Nanobody mutations at a site on bile acid 7-dehydroxylase 1/3

The target is bile acid 7-dehydroxylase 1/3 from Pseudomonadota, possibly just one domain of it. Its sequence is: MNFQIEGRVAVVTGGSSGIGFETLRLLLAEGARVAFCGRNQDKLDAALAQLREAFPQAEIVAARCDVLDAAQVAQFAAEVTQRFGGVDMLINNAGQGFVADFEQTPREALAA

The binder is a 126-residue nanobody (VHH) that starts as: QVQLVESGGGLVQAGGSLRLSCAASGNNLRIIYAGWYRQTPGSQRELVATILLSSSSSAGNTNYVDSVKGRFTISGDNAKNTVYLQMSSLKPEDTAVYYCNLDVRSPSSPVTLEYWGQGTQVTVSS

Computed backbone of the complex, before any changes:
């Protein structure tokens, strides 16, 4: 199944280093708009700088956010929604590892 | 809320120098990351120079496109909310509109926000 990634909004938790950072690079290479978060401000700032240099035309939002803190998560989600108009994909790299699924379900399909 | 004021562009002869400035208006701001970009008609905007100014970064976190290394120097001054591009040994191929790009954070927000200047023309004549 081919999904068009260009122009879609992806959120990546734990995106300032490691697998999360590489995921951001791949998404940006495919033309996605990205938002990412992490707990360490210095790593976030360095990651943002590297992405700006590699993808100077890209739309990127970075925020300090502890994903275990509901108020911080709500604030981050509000900023992403205000900036990008919504979220198409959520990649929870901070320990859960799932890609956001298709939202649409056929109207008369029997669930298995 | 944040406005960028670019200055320092103009006409200069080849071999000359210019200093571009980009000042962020507003209180309680910190410039985290800055870049200068340039664009000629019909081309994509090209990265020229970048600097990381975050609180724990060393002053040596700069990067330059190869064509300007040794001729251009980017610097920043968070006390004045200003970023500079010192351009020397200018060549006609440096002629372009130059844009500053700032990532800025306020103390009350966990989010770093991107701002672009309106652009300033640099013209290098032979």
């Amino acid at each position: 199944m081919n999904f068009q990634i260009e122009g879609r909004v992806a959120v990546v938790t734990g995106g300032s280093s490691g697998i999360g950072f590489e995921t951001l690079r791949l998404l940006l290479a495919e033309g996605a708009r990205v938002a990412f978060c992490g707990r360490n401000q210095d790593k976030l700032d360095a990651a943002l700088a590297q992405l700006r240099e590699a993808f100077p035309q890209a739309e990127i939002v970075a925020a300090r956010c502890d994903v275990l803190d509901a108020a911080q998560v709500a604030q981050f989600a509000a900023e992403v929604t205000q900036r990008f108009g919504g979220v198409d994909m959520l990649i929870n790299n901070a320990g859960q590892g799932f890609v956001a699924d298709f939202e649409q379900t056929p109207r008369e399909a029997l669930a298995a | 809320q944040v406005q960028l004021v670019e200055s320092g562009g103009g006409l200069v002869q080849a071999g000359g120098s210019l200093r571009l400035s980009c000042a962020a208006s507003g209180n309680n701001l910190r410039i985290i990351y800055a870049g200068w970009y340039r664009q000629t008609p019909g081309s994509q905007r090209e990265l020229v120079a970048t600097i990381l100014l975050s609180s724990s970064s060393s002053a040596g976190n700069t990067n330059y496109v190869d064509s300007v290394k040794g001729r251009f120097t980017i610097s920043g001054d968070n006390a004045k909310n200003t970023v500079y591009l010192q351009m020397s040994s200018l060549k006609p191929e440096d002629t372009a509109v130059y844009y500053c790009n700032l990532d800025v954070r306020s103390p009350s927000s966990p989010v770093t926000l991107e701002y672009w200047g309106q652009g300033t023309q640099v013209t290098v004549s032979s």

The site on the target takes in a helix running from Q41 to E53, a loop around P56 and Q57, a strand from I60 to R64, and a second helix bearing Q75, E79 and R83. Both chains are numbered sequentially, without an antibody scheme. All structures here, and all gains, losses and ties in binding, are computed estimates rather than measurements. Each variant is made from the best design so far, called the parent sequence.

The first variant combines R105L, V111I and E114D in CDR3. In the starting design, R105 lies against target Q41 and forms a salt bridge with D45, V111 touches target A63 and E79, and E114 pairs with target R52 while its backbone hydrogen-bonds to R83. The variant is predicted to bind better and becomes the parent sequence. L105 stays on Q41, I111 touches Q75 and E79, and D114 keeps the glutamate's contacts. Binder R30 takes over the salt bridge to D45, binder Y37 gains a hydrogen bond to the backbone of target P56, and binder L113 meets target V61. Adding hydrophobic surface while D45 still finds a partner may help, but no single mutation can be credited.

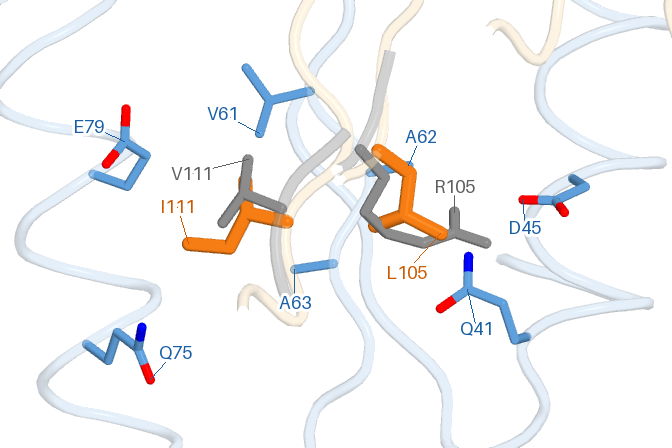
V111I and R105L near target Q41, D45, Q75 and E79, with old side chains in gray, new ones in orange and target residues in blue. Each close-up shows one of several predicted models, with close polar atoms joined by dashes; a bond that most other predictions lack is treated as absent in the text.

T112G changes a CDR3 threonine that rests on target L48 and shares a backbone hydrogen bond with A62. Predicted binding is far worse, and the binder cannot be placed with confidence. Glycine has no side chain to offer L48, and its flexibility probably loosens the pairing with the target strand.

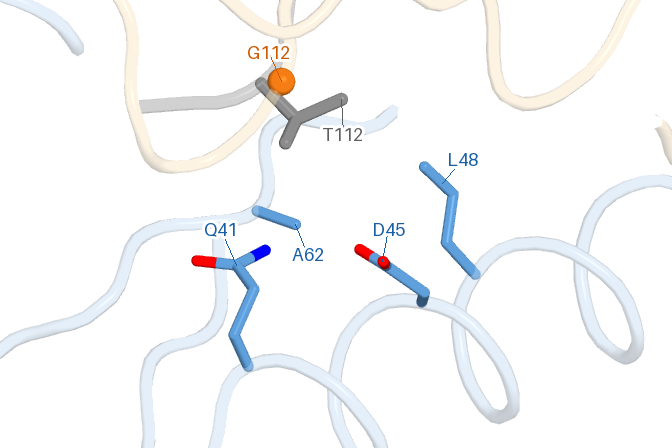
T112G laid onto the parent's pose, beside target L48 and A62.

S57D puts an acid in CDR2, where the serine has no stable contact with the target. The variant is predicted to bind about as well as the parent sequence and is not kept. The aspartate finds no partner either, which likely explains the tie, although binder Y33 loses its contact with target E53.

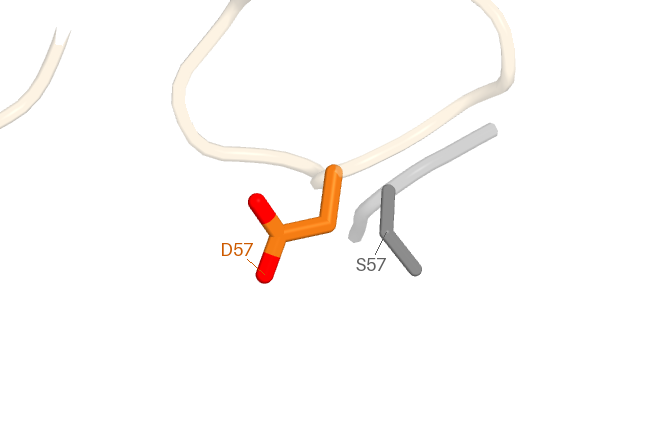
S57D, with the old binder laid onto the new pose and no target residue near enough to draw.

Y33V replaces a CDR1 tyrosine that lies across target A49, R52 and E53. This variant is predicted to bind far worse. The binder shifts, leaving V33 grazing target M89 and I91, and the polar links from binder R30, Y37 and P110 to target D45, P56 and R64 are lost. Valine may be too short to hold this part of the helix.

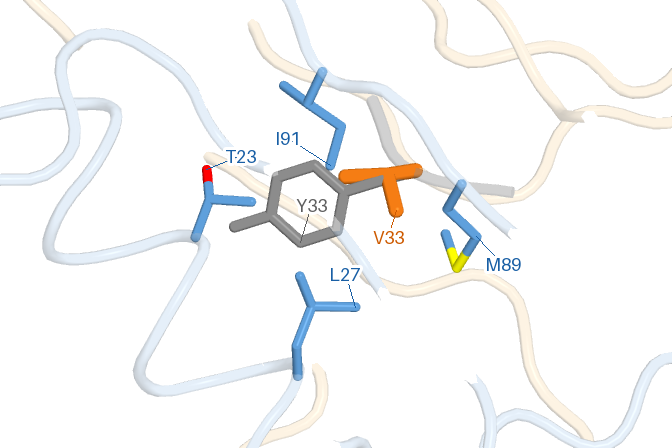
Y33V, with the old binder laid onto the new pose, near target T23, L27, M89 and I91.

D114G removes the CDR3 side chain that leans on target R52 and pairs with its charge. The prediction is for far worse binding. G114 keeps the backbone hydrogen bond to target R83 but loses R52 altogether, and binder Y37 loses its hydrogen bond to target P56. Lost packing and a more mobile backbone are both plausible causes, so the result does not establish a need for the charge.

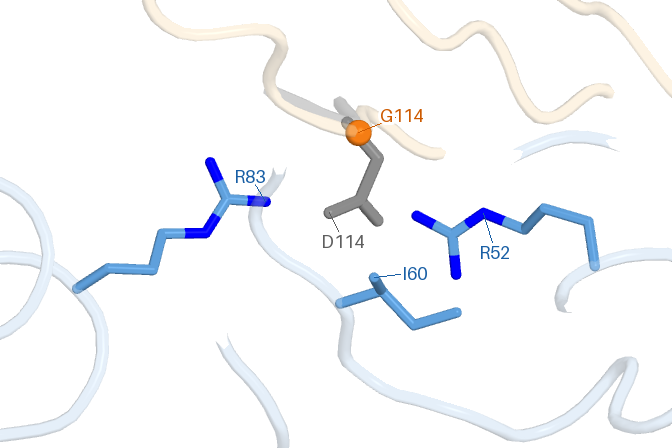
D114G with target R52, I60 and R83.

L52N exchanges a CDR2 leucine, which sits against target A49, for a polar residue of similar shape. It is predicted to bind better and joins the parent sequence. N52 only brushes A49, but binder I32, Y37 and S56 gain contacts with target L48, Q57 and A46, respectively. The benefit seems indirect, with the slightly smaller asparagine perhaps letting the surrounding surface settle closer.

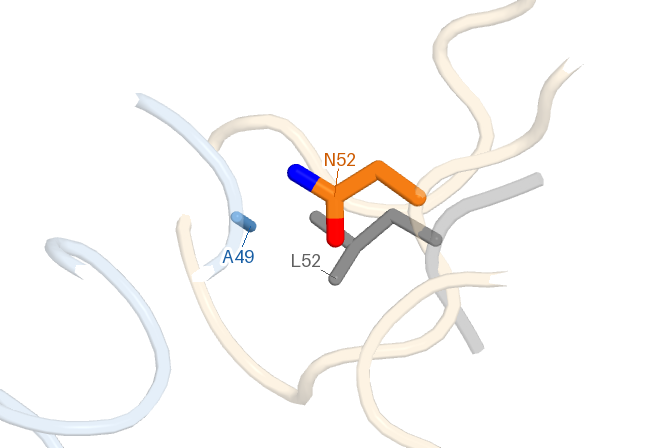
L52N beside target A49.

S56R lengthens the CDR2 residue that now touches target A46. Predicted binding is essentially unchanged, and serine stays. The arginine makes no lasting contact despite the acidic residues on the nearby helix, which suggests that the A46 contact is worth little by itself.

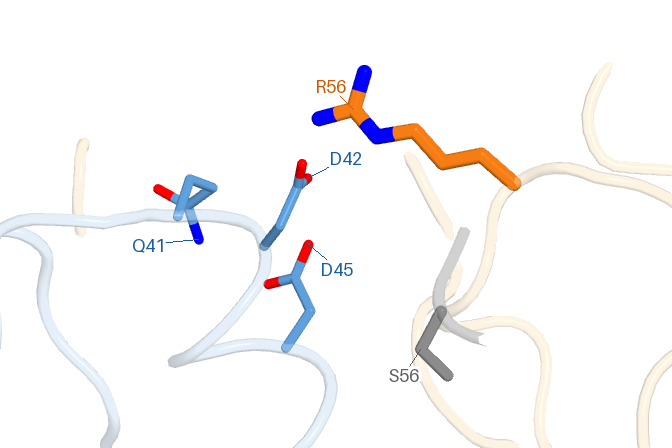
S56R, with the old binder laid onto the new pose, near target Q41, D42 and D45.

I32G, L105N and P110K come together in the next variant. I32 in CDR1 touches target D45 and L48, L105 touches target Q41, and P110 in CDR3 rests on target R64 and Q75 while pairing with the backbone of R64. The combination is predicted to bind far worse and yields no reliable pose. Stripping two hydrophobic side chains from the helix could be responsible, as could placing a lysine near R64, and these effects cannot be separated.

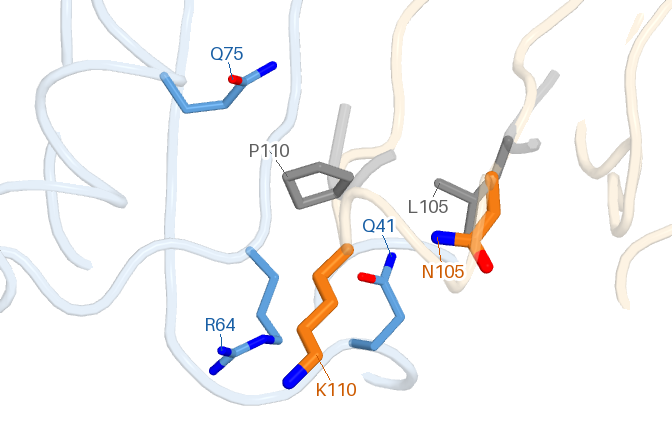
P110K and L105N with target Q41, R64 and Q75.

Y33F takes only the hydroxyl off the tyrosine covering target A49, R52 and E53. The variant is predicted to bind far worse, with no dependable placement on the target. The tyrosine has no identified hydrogen bond to the target, so its contacts do not explain so large a loss.

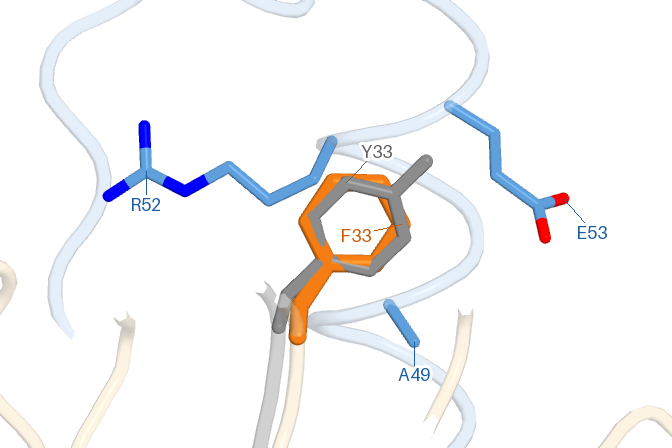
Y33F with target A49, R52 and E53.

Another variant joins Y33H, I111K and D114E. In the parent sequence, Y33 covers the same helical patch, I111 sits on target A63 and E79, and D114 forms salt bridges with target R52 and R83. Binding is predicted to be far worse, and the pose is uncertain. A lysine may be costly to bury between strand and helix, or histidine may suit position 33 poorly, but neither is tested alone.

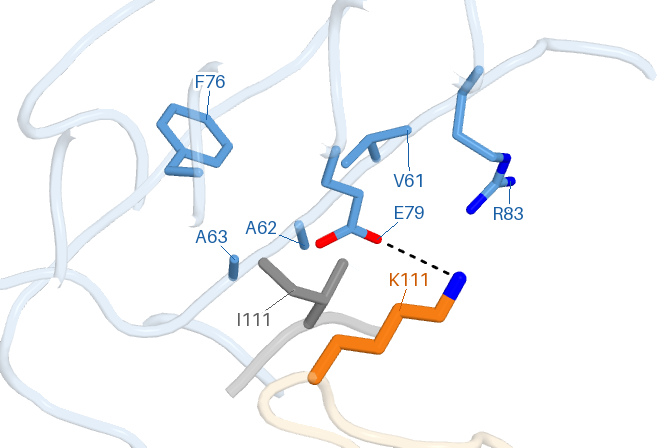
I111K among target V61, A63, F76, E79 and R83.

N52T alters the CDR2 asparagine that lightly touches target A49. It is predicted to bind far worse. T52 has no stable target contact, and the contacts that binder I32, Y37 and S56 gained with asparagine all disappear. This supports an indirect role for position 52, where threonine's branching next to the backbone may change how the binder sits.

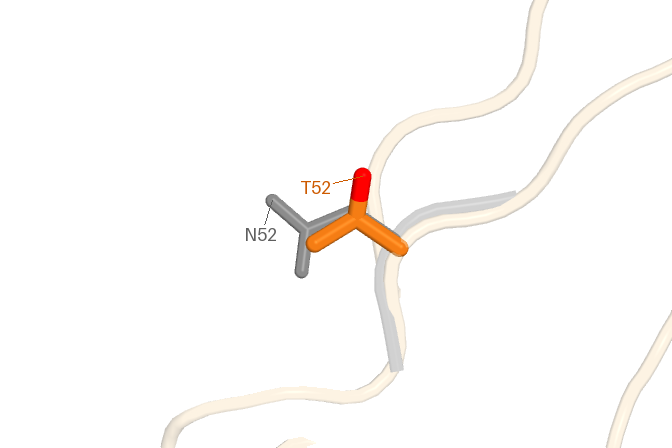
N52T, with the old binder laid onto the new pose and no target residue within drawing range.

P110G replaces the proline that rests on target R64 and Q75 and pairs with the backbone of R64. The variant is predicted to bind better, and the mutation is carried forward. G110 gives up the ring's packing but keeps the backbone pairing, and the backbone of binder P107 gains a hydrogen bond to R64. Glycine's freedom probably lets CDR3 fit more closely around the end of the strand.

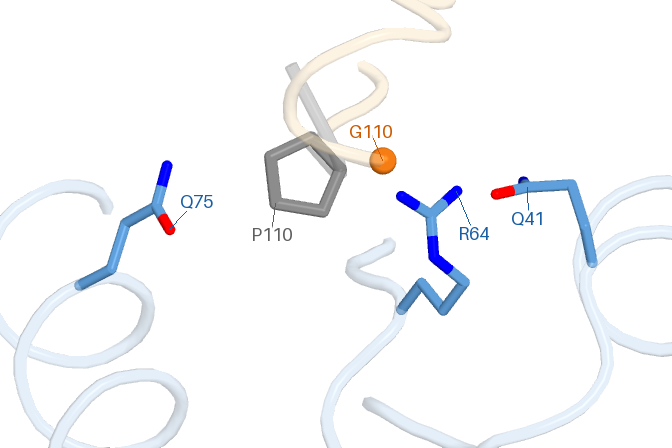
P110G with target Q41, R64 and Q75.

L113I moves the branch point of a CDR3 side chain that touches target V61, E79 and R83. The predicted result is a tie, so leucine remains. I113 keeps only V61, suggesting that this hydrophobic contact may be enough here.

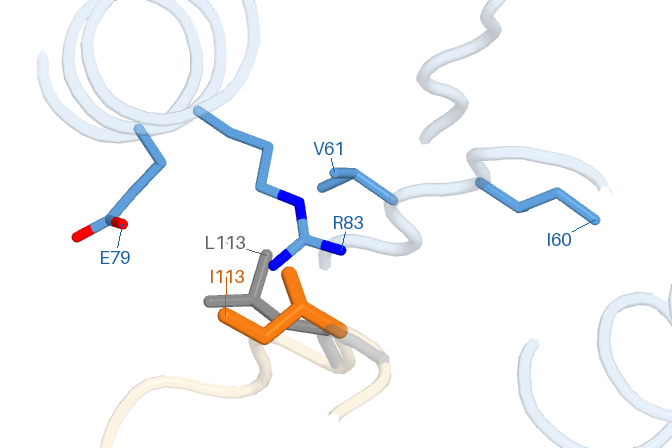
L113I with target I60, V61, E79 and R83.

Y115F removes the hydroxyl from a CDR3 tyrosine that just reaches target R83. It makes no clear difference to predicted binding and is not adopted. F115 makes the same glancing contact, as might be expected at the rim of an interface.

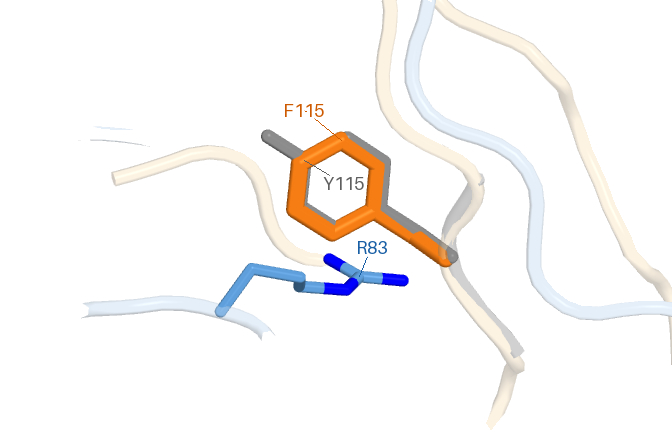
Y115F beside target R83.

N52P, I111Y and T112V are made together. N52 brushes target A49, I111 sits on target A63 and E79, and T112 touches target L48 while pairing with the backbone of A62. This variant is predicted to bind far worse, and no trustworthy pose emerges. Proline could distort CDR2, tyrosine could crowd the space beside the strand, and valine lacks threonine's hydroxyl, but the share of each is unknown.

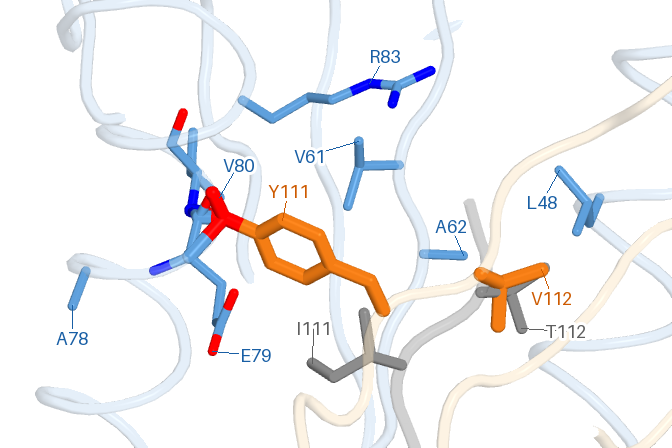
I111Y and T112V near target L48, V61, A62, E79 and R83.

D114L puts a hydrophobic side chain in place of the aspartate that bridges target R52 and R83. Predicted binding stays about level, and the parent sequence is unchanged. L114 loses both salt bridges but still lies against R52 and keeps the backbone hydrogen bond to R83. Set beside D114G, this suggests that having a side chain against R52 matters more than its charge.

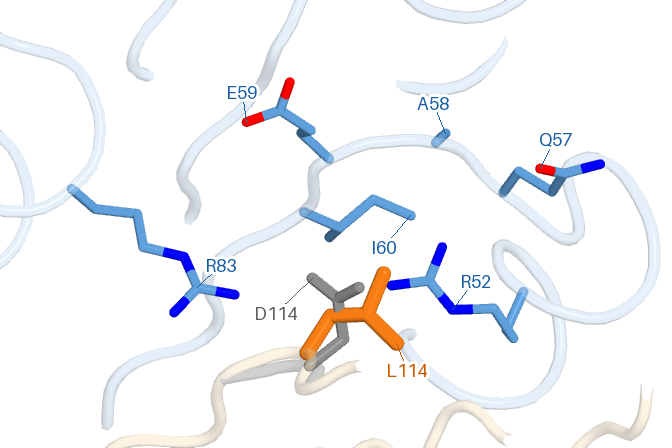
D114L near target R52, Q57, I60 and R83.

Y33I substitutes an aliphatic side chain for the ring over target A49, R52 and E53. It is predicted to bind about the same and is not carried forward. I33 holds A49 and R52, although binder I32 and S56 lose target L48 and A46, and binder D114 loses its salt bridge to R52. Isoleucine's extra reach over valine may help, but size cannot explain why phenylalanine fares so poorly. The parent sequence also differs between these tests, so no simple rule follows.

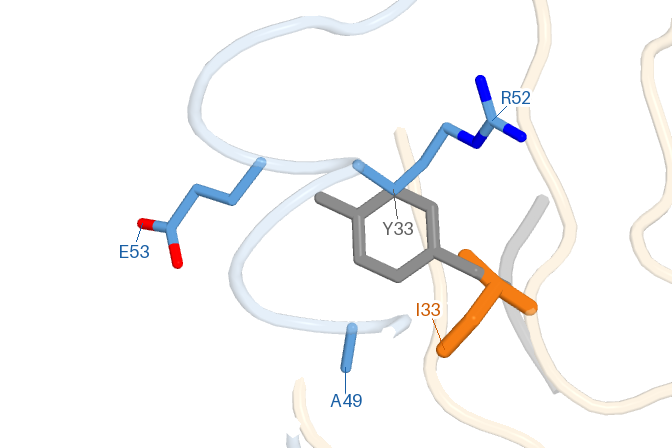
Y33I with target A49, R52 and E53.

D114R reverses the charge of the aspartate paired with target R52 and R83. Predicted binding is comparable to that of the parent sequence, which keeps its aspartate. R114 lies against R52 despite the like charge, retains the backbone hydrogen bond to R83 and adds a hydrogen bond to the backbone of target P56. Binder D103 gains packing against R52, while binder Y37 loses its packing on P56 and binder R45 its hydrogen bond to target Q57. These changes may offset one another, and again packing appears to count for more than charge.

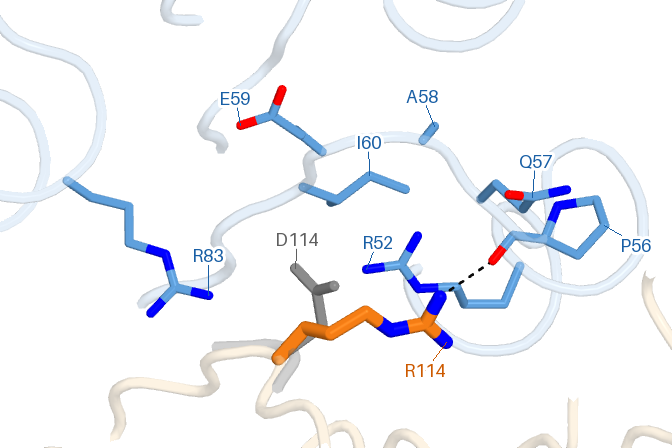
D114R near target R52, P56, Q57 and R83.

The best design overall is the P110G variant, which carries L52N, R105L, P110G, V111I and E114D. It is predicted to bind far better than the starting design, and its interface is modelled with confidence. Its sequence is: QVQLVESGGGLVQAGGSLRLSCAASGNNLRIIYAGWYRQTPGSQRELVATINLSSSSSAGNTNYVDSVKGRFTISGDNAKNTVYLQMSSLKPEDTAVYYCNLDVLSPSSGITLDYWGQGTQVTVSS

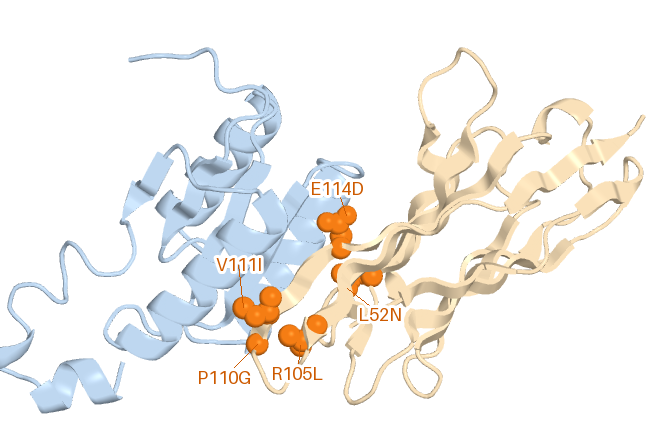
The whole final complex, with the target in pale blue, the binder in pale orange and the side chains that differ from the start as orange spheres.

Against this target, the predictions favor a CDR3 that runs along the strand, with binder positions 110 and 112 pairing with the backbones of target R64 and A62. Glycine is preferred to proline at 110, and threonine at 112 also reaches target L48. Leucine or isoleucine at 113 covers target V61. Position 114 needs a side chain against target R52, with aspartate, leucine and arginine doing about equally well. Binder L105 and I111 belong to the favored set, though their separate contributions are unknown.

On the helix, the predictions favor keeping binder I32 and Y33, with isoleucine the only tolerated replacement tried at 33, and asparagine over leucine or threonine at 52. Binder D103 pairs with target R52, and framework residues including Y37 and R45 hold the target's P56 and Q57, but these were never mutated. Binder positions 56, 57 and 115 accept the changes tried without gain. The predictions argue against glycine at 112 or 114, valine or phenylalanine at 33 and threonine at 52, and against the combinations that put lysine or tyrosine at 111 or remove the hydrophobic side chains at 32 and 105.